# Reading a nanobody interface on an Rrf2 family regulator

The starting design is a nanobody (VHH) that sits against an Rrf2 family transcriptional regulator from Kiritimatiellota, using CDR2, CDR3 and part of its framework. All structures and binding outcomes here are computed, not measured.

Target sequence: MIVGTVPKQVEYALMALTEMQEANPGKLFPVRELCDRHQVPFDVMSKTMQRMVRVGLLRSVQGASGGYQLIRDLETVSLLDLMEAVSGPVAAVNCLKQCGCARSGQCIISSSMRRLNEKMSAVYAELTVAELVAEDDPVERAAS

Starting nanobody: EVQLVESGGGLVQAGGSLRLSCVASGIDISNNALAWYRQPPGNERDWVATIMSGSTGYADSVKGRFTVSRDNAKNTLYLQMNSLEPEDTATYYCWDNQHDIWGQGTLVTVSS

Predicted starting complex, target first:
């Protein structure tokens, strides 16, 4: 059973951050190369990378030899933080994903949905990006 | 109208401290990523610090000296700046990730 989905932008961010975490400090990652390796649409990956720059997870370097560079210790970044950075405010339940519910002001479960959303978001806050990108599957590492 | 207004800048001697404030109106800051940037004279705007729901992050040049925080009751973002150095001289801006808006900036000058 799937208890909610991680937005695609967050998946793409994790693919990039996994490579950056394994690389030498300071290595630059051109977005086209990331897209080619992970079969990700260029426009979506580019937007995702820029969002990470704006919140201080990455630094960008312009030009033909440019790219993106991890500048933050991923041990200090939660999955919730990453979701906020690349997807905006987290709404883990459907009725909170829209600005203004169609039933606004008359919804008898609005407080319960808000409380449920807070509990689900707390789960995301307990997970670090570092542990999500950590390599603990020897088969996947051997195949790369 | 969504607006961010910075304050608290001024002239300070090296080694001194300042606390910057960024008051938000028209938005709720409590579930949002917020950042401080600074623009040194004649230079580009540089990232300084970010506060998110689960963490804070700092540029290497300010780690251990600056602390970002927020007071949700006052809808205000803060930057506590300690052990100031002349290289910290800049116009400081707050930025809201959700709306991609900037404040007007507050000037900090650190004299040697």
């Amino acid at each position: 059973m799937i208890v909610g989905t991680v937005p695609k932008q967050v998946e793409y961010a994790l693919m990039a951050l996994t490579e950056m975490q394994e690389a030498n400090p300071g290595k630059l990652f051109p977005v086209r190369e990331l897209c080619d390796r992970h079969q990700v649409p260029f426009d979506v990956m580019s937007k995702t990378m820029q969002r990470m720059v704006r919140v201080g997870l990455l630094r960008s370097v312009q030009g033909a030899s440019g790219g993106y560079q991890l500048i933050r210790d991923l041990e200090t970044v939660s999955l919730l933080d990453l979701m906020e950075a690349v997807s905006g405010p987290v709404a883990a339940v459907n009725c909170l994903k829209q600005c203004g519910c169609a039933r606004s002001g008359q919804c008898i479960i609005s407080s319960s949905m808000r409380r449920l959303n807070e509990k689900m978001s707390a789960v995301y806050a307990e997970l670090t990006v570092a542990e999500l990108v950590a390599e603990d599957d020897p088969v996947e590492r051997a195949a790369s | 109208e969504v607006q961010l207004v910075e304050s608290g800048g001024g002239l300070v001697q090296a080694g001194g401290s300042l606390r910057l404030s960024c008051v938000a109106s028209g938005i709720d800051i409590s579930n949002n990523a917020l950042a401080w940037y600074r623009q040194p004279p004649g230079n580009e705007r540089d990232w300084v610090a970010t506060i998110m729901s689960g963490s804070t992050g700092y540029a290497d040049s300010v780690k251990g000296r600056f602390t970002v925080s927020r007071d949700n009751a006052k809808n205000t973002l803060y930057l506590q700046m300690n052990s100031l150095e002349p290289e910290d001289t800049a116009t400081y801006y707050c930025w809201d990730n959700q709306h991609d808006i900037w404040g007007q900036g507050t000037l900090v000058t650190v004299s040697s």

Numbering is sequential along each chain and follows no antibody scheme. The binder's Y37, W47, T50 and W95 gather around the target's R54, V55 and G56, and binder D100 forms a salt bridge with R54. CDR2 residues M52 to T56 lie along the target's R72, L80, D81 and E84. In CDR3, N97 hydrogen-bonds to the backbone of target E84, and Q98 rests against target P89.

## CDR contacts around target V55, E84 and P89

The first variant changes the binder from T to I at position 50 and from N to T at position 97. Predicted affinity falls sharply. T50 and N97 hydrogen-bond to the target backbone at V55 and E84 respectively, whereas the variant cannot be placed reliably. Isoleucine has no hydroxyl and threonine has less reach than asparagine, so either mutation could be responsible.

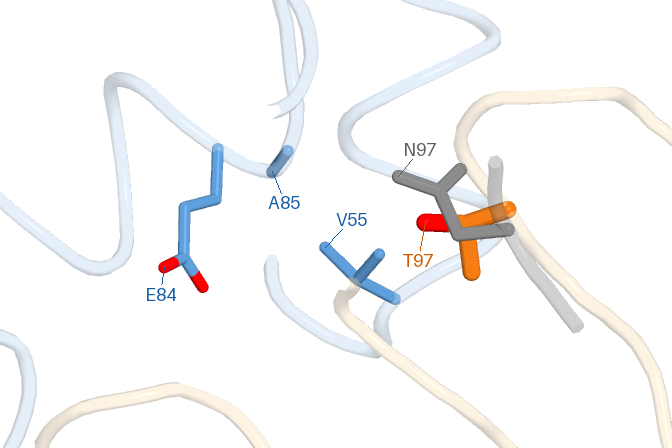
N to T at position 97 near target V55, E84 and A85, with the old side chain gray, the new one orange and target residues blue. In every panel, a dashed line is a polar contact in that particular model; a bond that most other predictions lack is treated as absent in the text.

With N to H at position 32, in CDR1, predicted affinity falls. The asparagine only grazes target E84, while the histidine lies against target P89. The contacts do not explain the loss, but they show that a new contact need not be a gain.

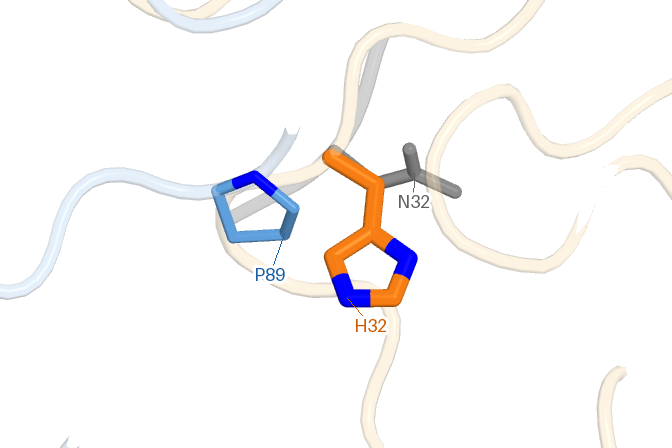
N to H at position 32, beside target P89.

Changing S to A at position 55 and T to A at position 56 makes predicted affinity fall steeply. Binder S55 hydrogen-bonds to target R72 and D81, which alanine merely brushes. Position 56 bonds to R72 through its backbone, and that bond survives. The missing serine hydroxyl is the likelier cause, though the mutations are not tested separately.

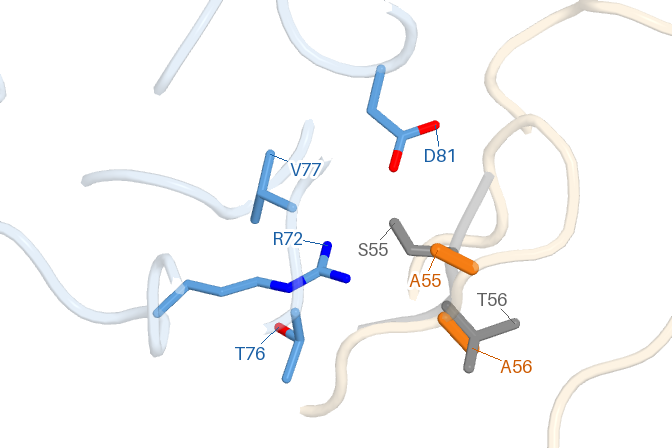
S to A at position 55 and T to A at position 56, with target R72, T76, V77 and D81.

Next come S to R at position 53 and D to N at position 100, and predicted affinity falls a long way. No dependable pose emerges. Binder S53 fits against target L80 and hydrogen-bonds to E84, where arginine may be too large despite its complementary charge. Asparagine at 100 also removes the charge that pairs with target R54.

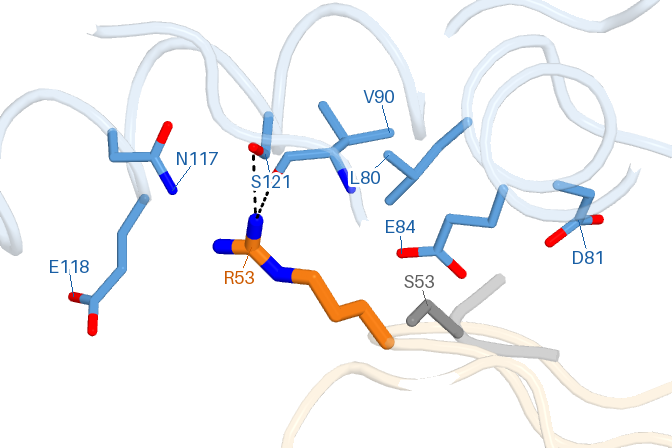
S to R at position 53, among target residues including L80, D81 and E84.

For Q to K at position 98, predicted affinity is about unchanged, and the starting design stays. Both side chains rest on target P89, probably through their methylene groups, which would make the chemistry of the tip unimportant.

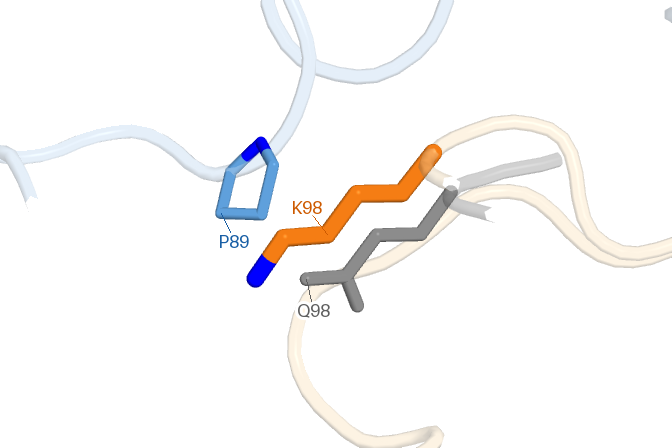
Q to K at position 98, next to target P89.

## The surface spanning target R54, R72 and D81

When G goes to R at position 57, predicted affinity falls sharply. The binder's glycine makes only glancing contact with target R72, and the variant has no trustworthy pose. A long, positive side chain beside another arginine plausibly brings both crowding and repulsion.

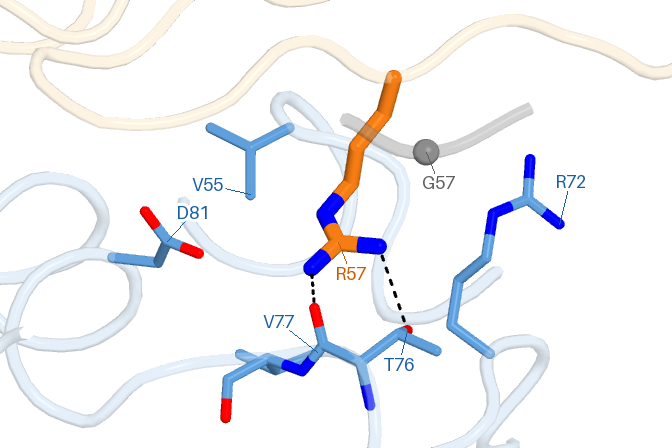
G to R at position 57, with target V55, R72, T76, V77 and D81.

W to Q at position 95 produces a large fall in predicted affinity. The tryptophan covers target R54 and V55, and with glutamine the model cannot settle on a binding mode. An indole ring offers a broad surface to valine and to the stem of arginine, which a smaller polar side chain probably cannot replace.

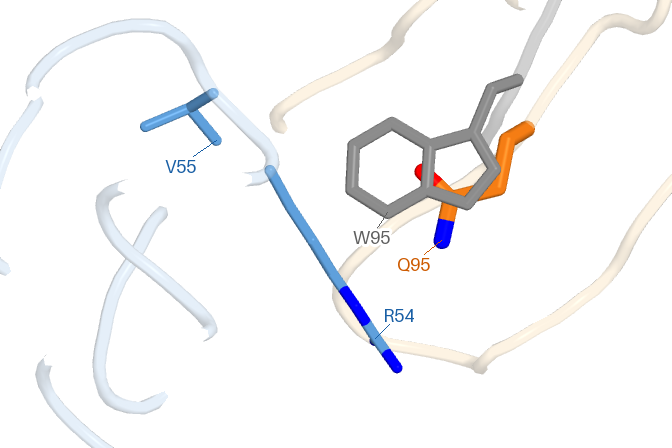
W to Q at position 95, beside target R54 and V55.

After M to K at position 52, predicted affinity falls heavily. Methionine lies against target D81, so lysine might look like a natural salt-bridge partner, yet the variant's placement is uncertain. The site may be too enclosed to repay the cost of stripping water from a charged group.

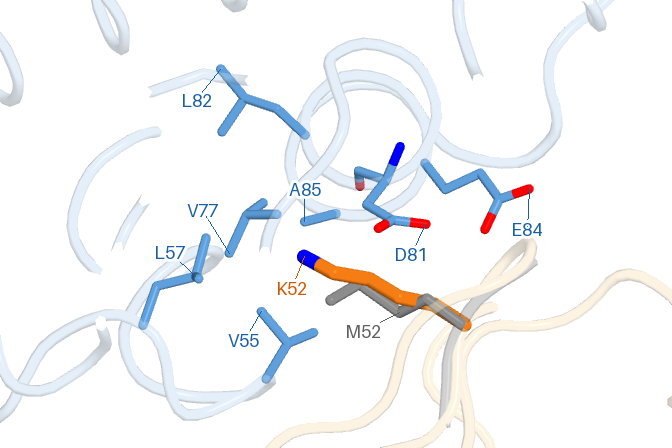
M to K at position 52, overlaid on the earlier design's pose, with target residues including V55, L57, V77 and D81.

Pairing G to S at position 57 with D to G at position 100 leaves predicted affinity roughly level. The serine contacts and hydrogen-bonds to target R72, while the salt bridge from position 100 to target R54 disappears. Binder N97 trades its bond to the E84 backbone for contact with target V55, and binder W47 and W95 lose their contacts with I71 and V55 respectively. Gains and losses may cancel, but the salt bridge looks dispensable in this setting. Neither mutation is kept.

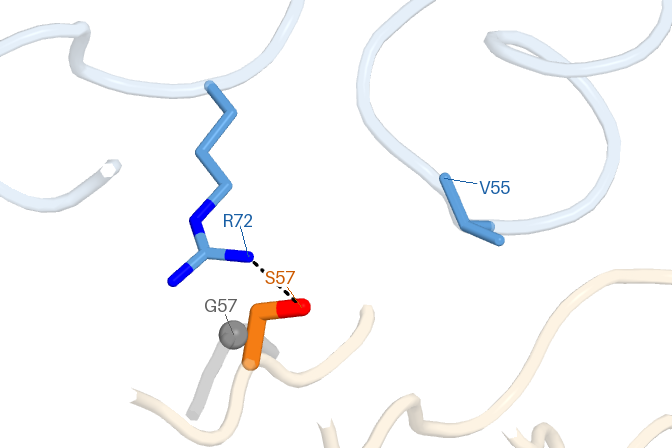
G to S at position 57, with target V55 and R72.

Another variant combines T to Y at position 50 with G to K at position 57. Predicted affinity falls far below that of the start, and there is no reliable pose to inspect. Tyrosine may be too bulky for threonine's place against target V55, and lysine again puts a positive charge near target R72.

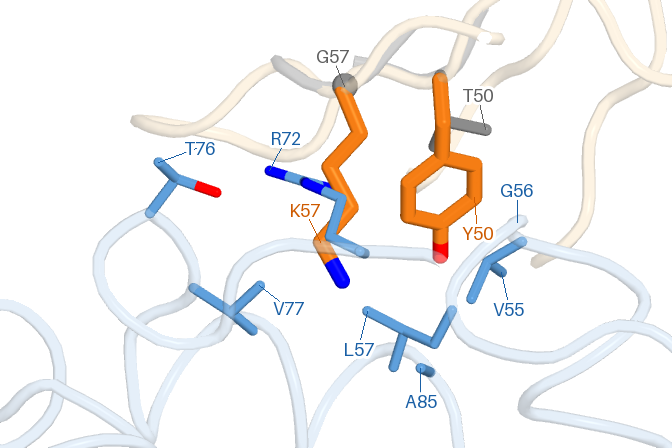
T to Y at position 50 and G to K at position 57, overlaid on the earlier design's pose, with target residues including V55, G56 and R72.

With N to I at position 31 and W to V at position 95, predicted affinity falls markedly. Isoleucine turns a faint contact with target P89 into real packing, while valine keeps target R54 but loses V55. The interface also rearranges: binder Y37 and W47 gain bonds to the target backbone and N97 meets R54, but S55 loses its bond to target R72 and N97 its bond to E84. Given the glutamine result, losing the tryptophan is the stronger suspect.

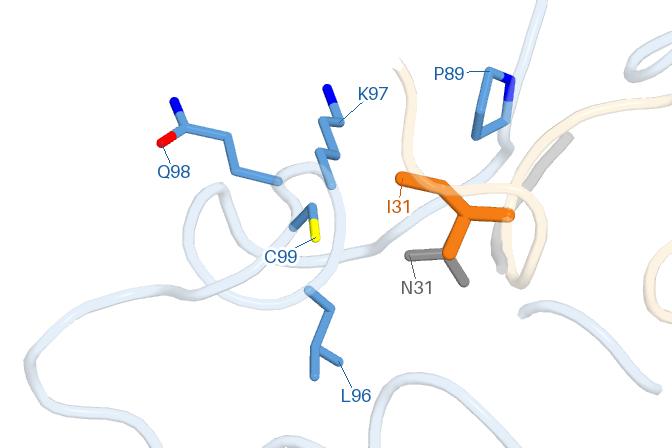
N to I at position 31, with the old binder overlaid on the new pose, near target P89 and the target's L96 to C99.

A to V at position 33 comes together with G to L at position 57, and predicted affinity rises. Both original residues hardly reach the target. Binder V33 now sits against target V55 and E84, and binder L57 against the target's own L57 and R72. Filling spare room with nonpolar side chains seems to outweigh the loss of the W47 contact with target I71 and the S55 bond to target R72. The credit cannot be divided, and both mutations carry forward in the best design so far.

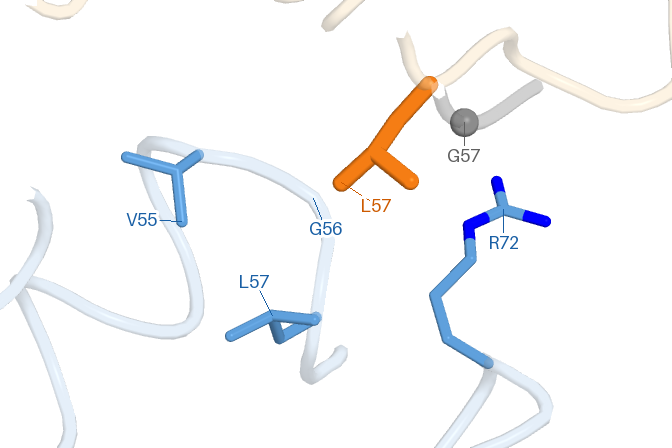
G to L at binder position 57, with target V55, G56, L57 and R72.

On that background, L to V at position 57 plus N to E at position 97 makes predicted affinity fall sharply. The resulting complex is too uncertain to read. Valine may be too short to reach target L57 and R72. Binder N97 bonds to the backbone of target E84 and A85, whereas glutamate cannot donate such bonds and brings a negative charge close to E84.

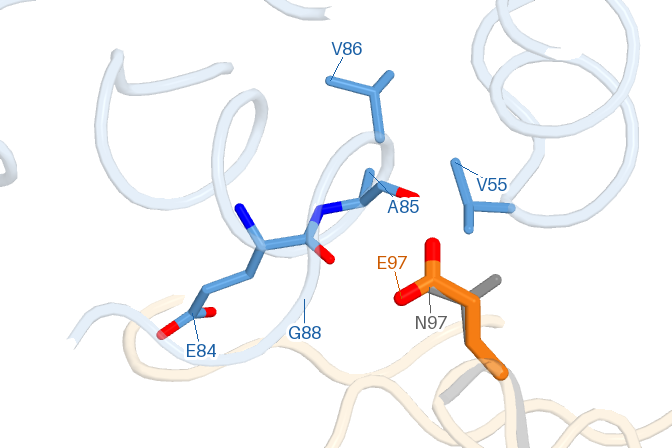
N to E at position 97, overlaid on the earlier design's pose, with target V55, E84, A85, V86 and G88.

## The CDR2 turn beside target D81

For S to K at position 55, predicted affinity falls relative to the best design so far. In place of serine's hydrogen bond to target D81, lysine makes a salt bridge to it and bonds to the target's T76 backbone. Binder M52 and N97 also gain contacts with target V55 and R51 respectively. However, the binder's G54 backbone lets go of D81, and the two L57 side chains separate. Accommodating lysine appears to shift the loop at a cost the new contacts do not cover.

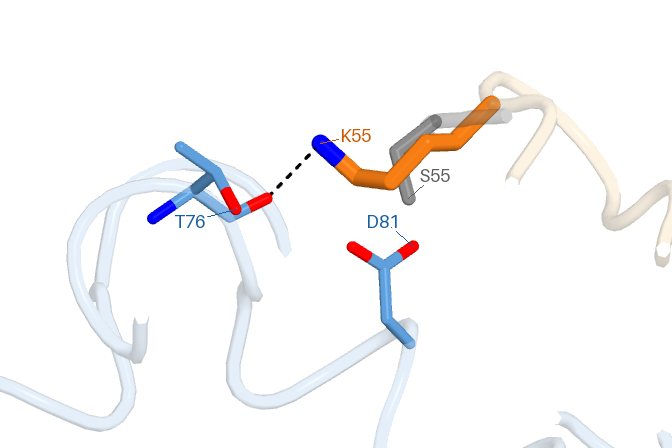
S to K at position 55, with target T76 and D81.

With G to T at position 54, predicted affinity rises. Threonine keeps glycine's backbone bond to target D81, adds side-chain hydrogen bonds to S78 and D81, and nestles against S78 and A125. Binder S53 also regains contact with target L80. A hydroxyl and a methyl on a short side chain seem well matched to this partly polar, partly nonpolar spot. This variant becomes the best design so far.

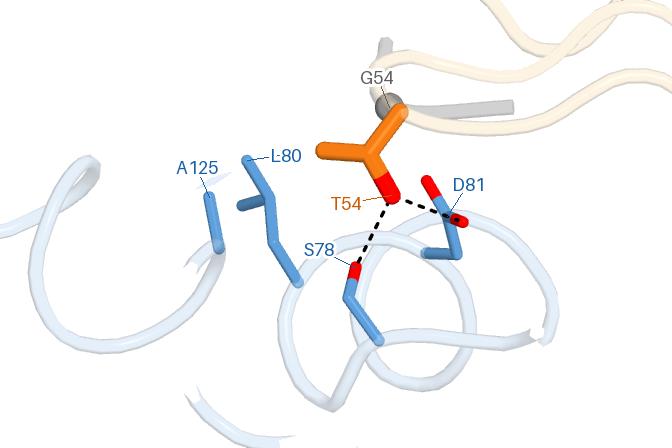
G to T at position 54, with target S78, L80, D81 and A125.

From there, T to H at position 54 is combined with Q to F at position 98, and predicted affinity falls. Histidine touches target L80 and A125 but gives up the bonds to S78 and D81, while phenylalanine covers target G88 as well as P89. Binder S53 loses L80 and moves its backbone bond from D81 to E84, binder L57 leaves target R72, and M52 gains target V55. The disrupted bonding around D81 is a plausible cause, although phenylalanine may contribute.

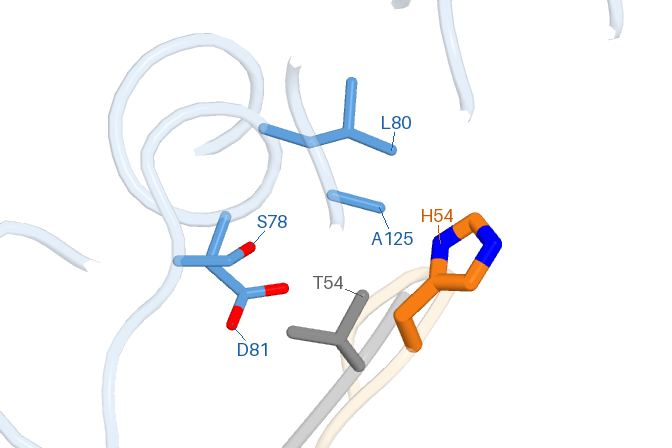
T to H at position 54, with target S78, L80, D81 and A125.

## The interface as a whole

The best design overall carries A to V at position 33, G to T at position 54 and G to L at position 57. Its predicted affinity is far above that of the start, and its interface is modelled with confidence. Target R72 now also meets binder W47, hydrogen-bonds to the Y58 backbone and forms a salt bridge with D60.

Final sequence: EVQLVESGGGLVQAGGSLRLSCVASGIDISNNVLAWYRQPPGNERDWVATIMSTSTLYADSVKGRFTVSRDNAKNTLYLQMNSLEPEDTATYYCWDNQHDIWGQGTLVTVSS

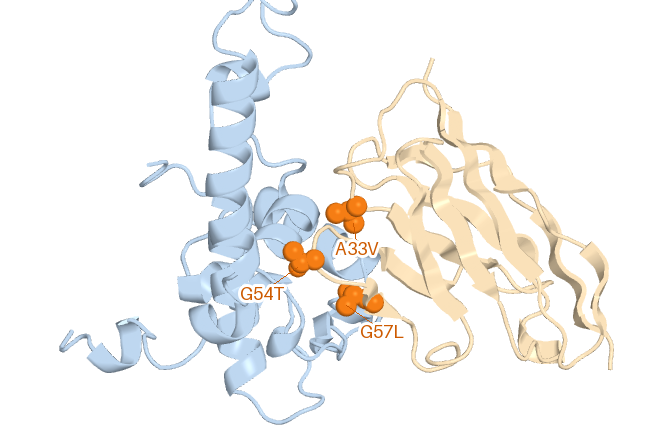
The whole final complex, with the target pale blue, the binder pale orange and side chains that differ from the start as orange spheres.

The predictions favor a binder that surrounds target R54 and V55 with Y37, W47, T50 and a large aromatic at 95, where both replacements of tryptophan fare badly. Against target S78, D81 and E84, they favor short hydroxyl side chains at binder positions 53 to 55, with methionine at 52 and asparagine kept at 97. Moderate nonpolar bulk helps at 33 and 57, at least as the valine and leucine pair. Position 98 tolerates lysine, and D100 can give way to glycine when serine occupies 57.

The same predictions argue against histidine at 32 and against long, positive side chains in CDR2, even near the target's acidic residues. That evidence is direct at 52, 55 and 57, and comes from a paired mutation at 53. Added bulk does best where it fills a gap and leaves the hydrogen bonds to target D81 intact.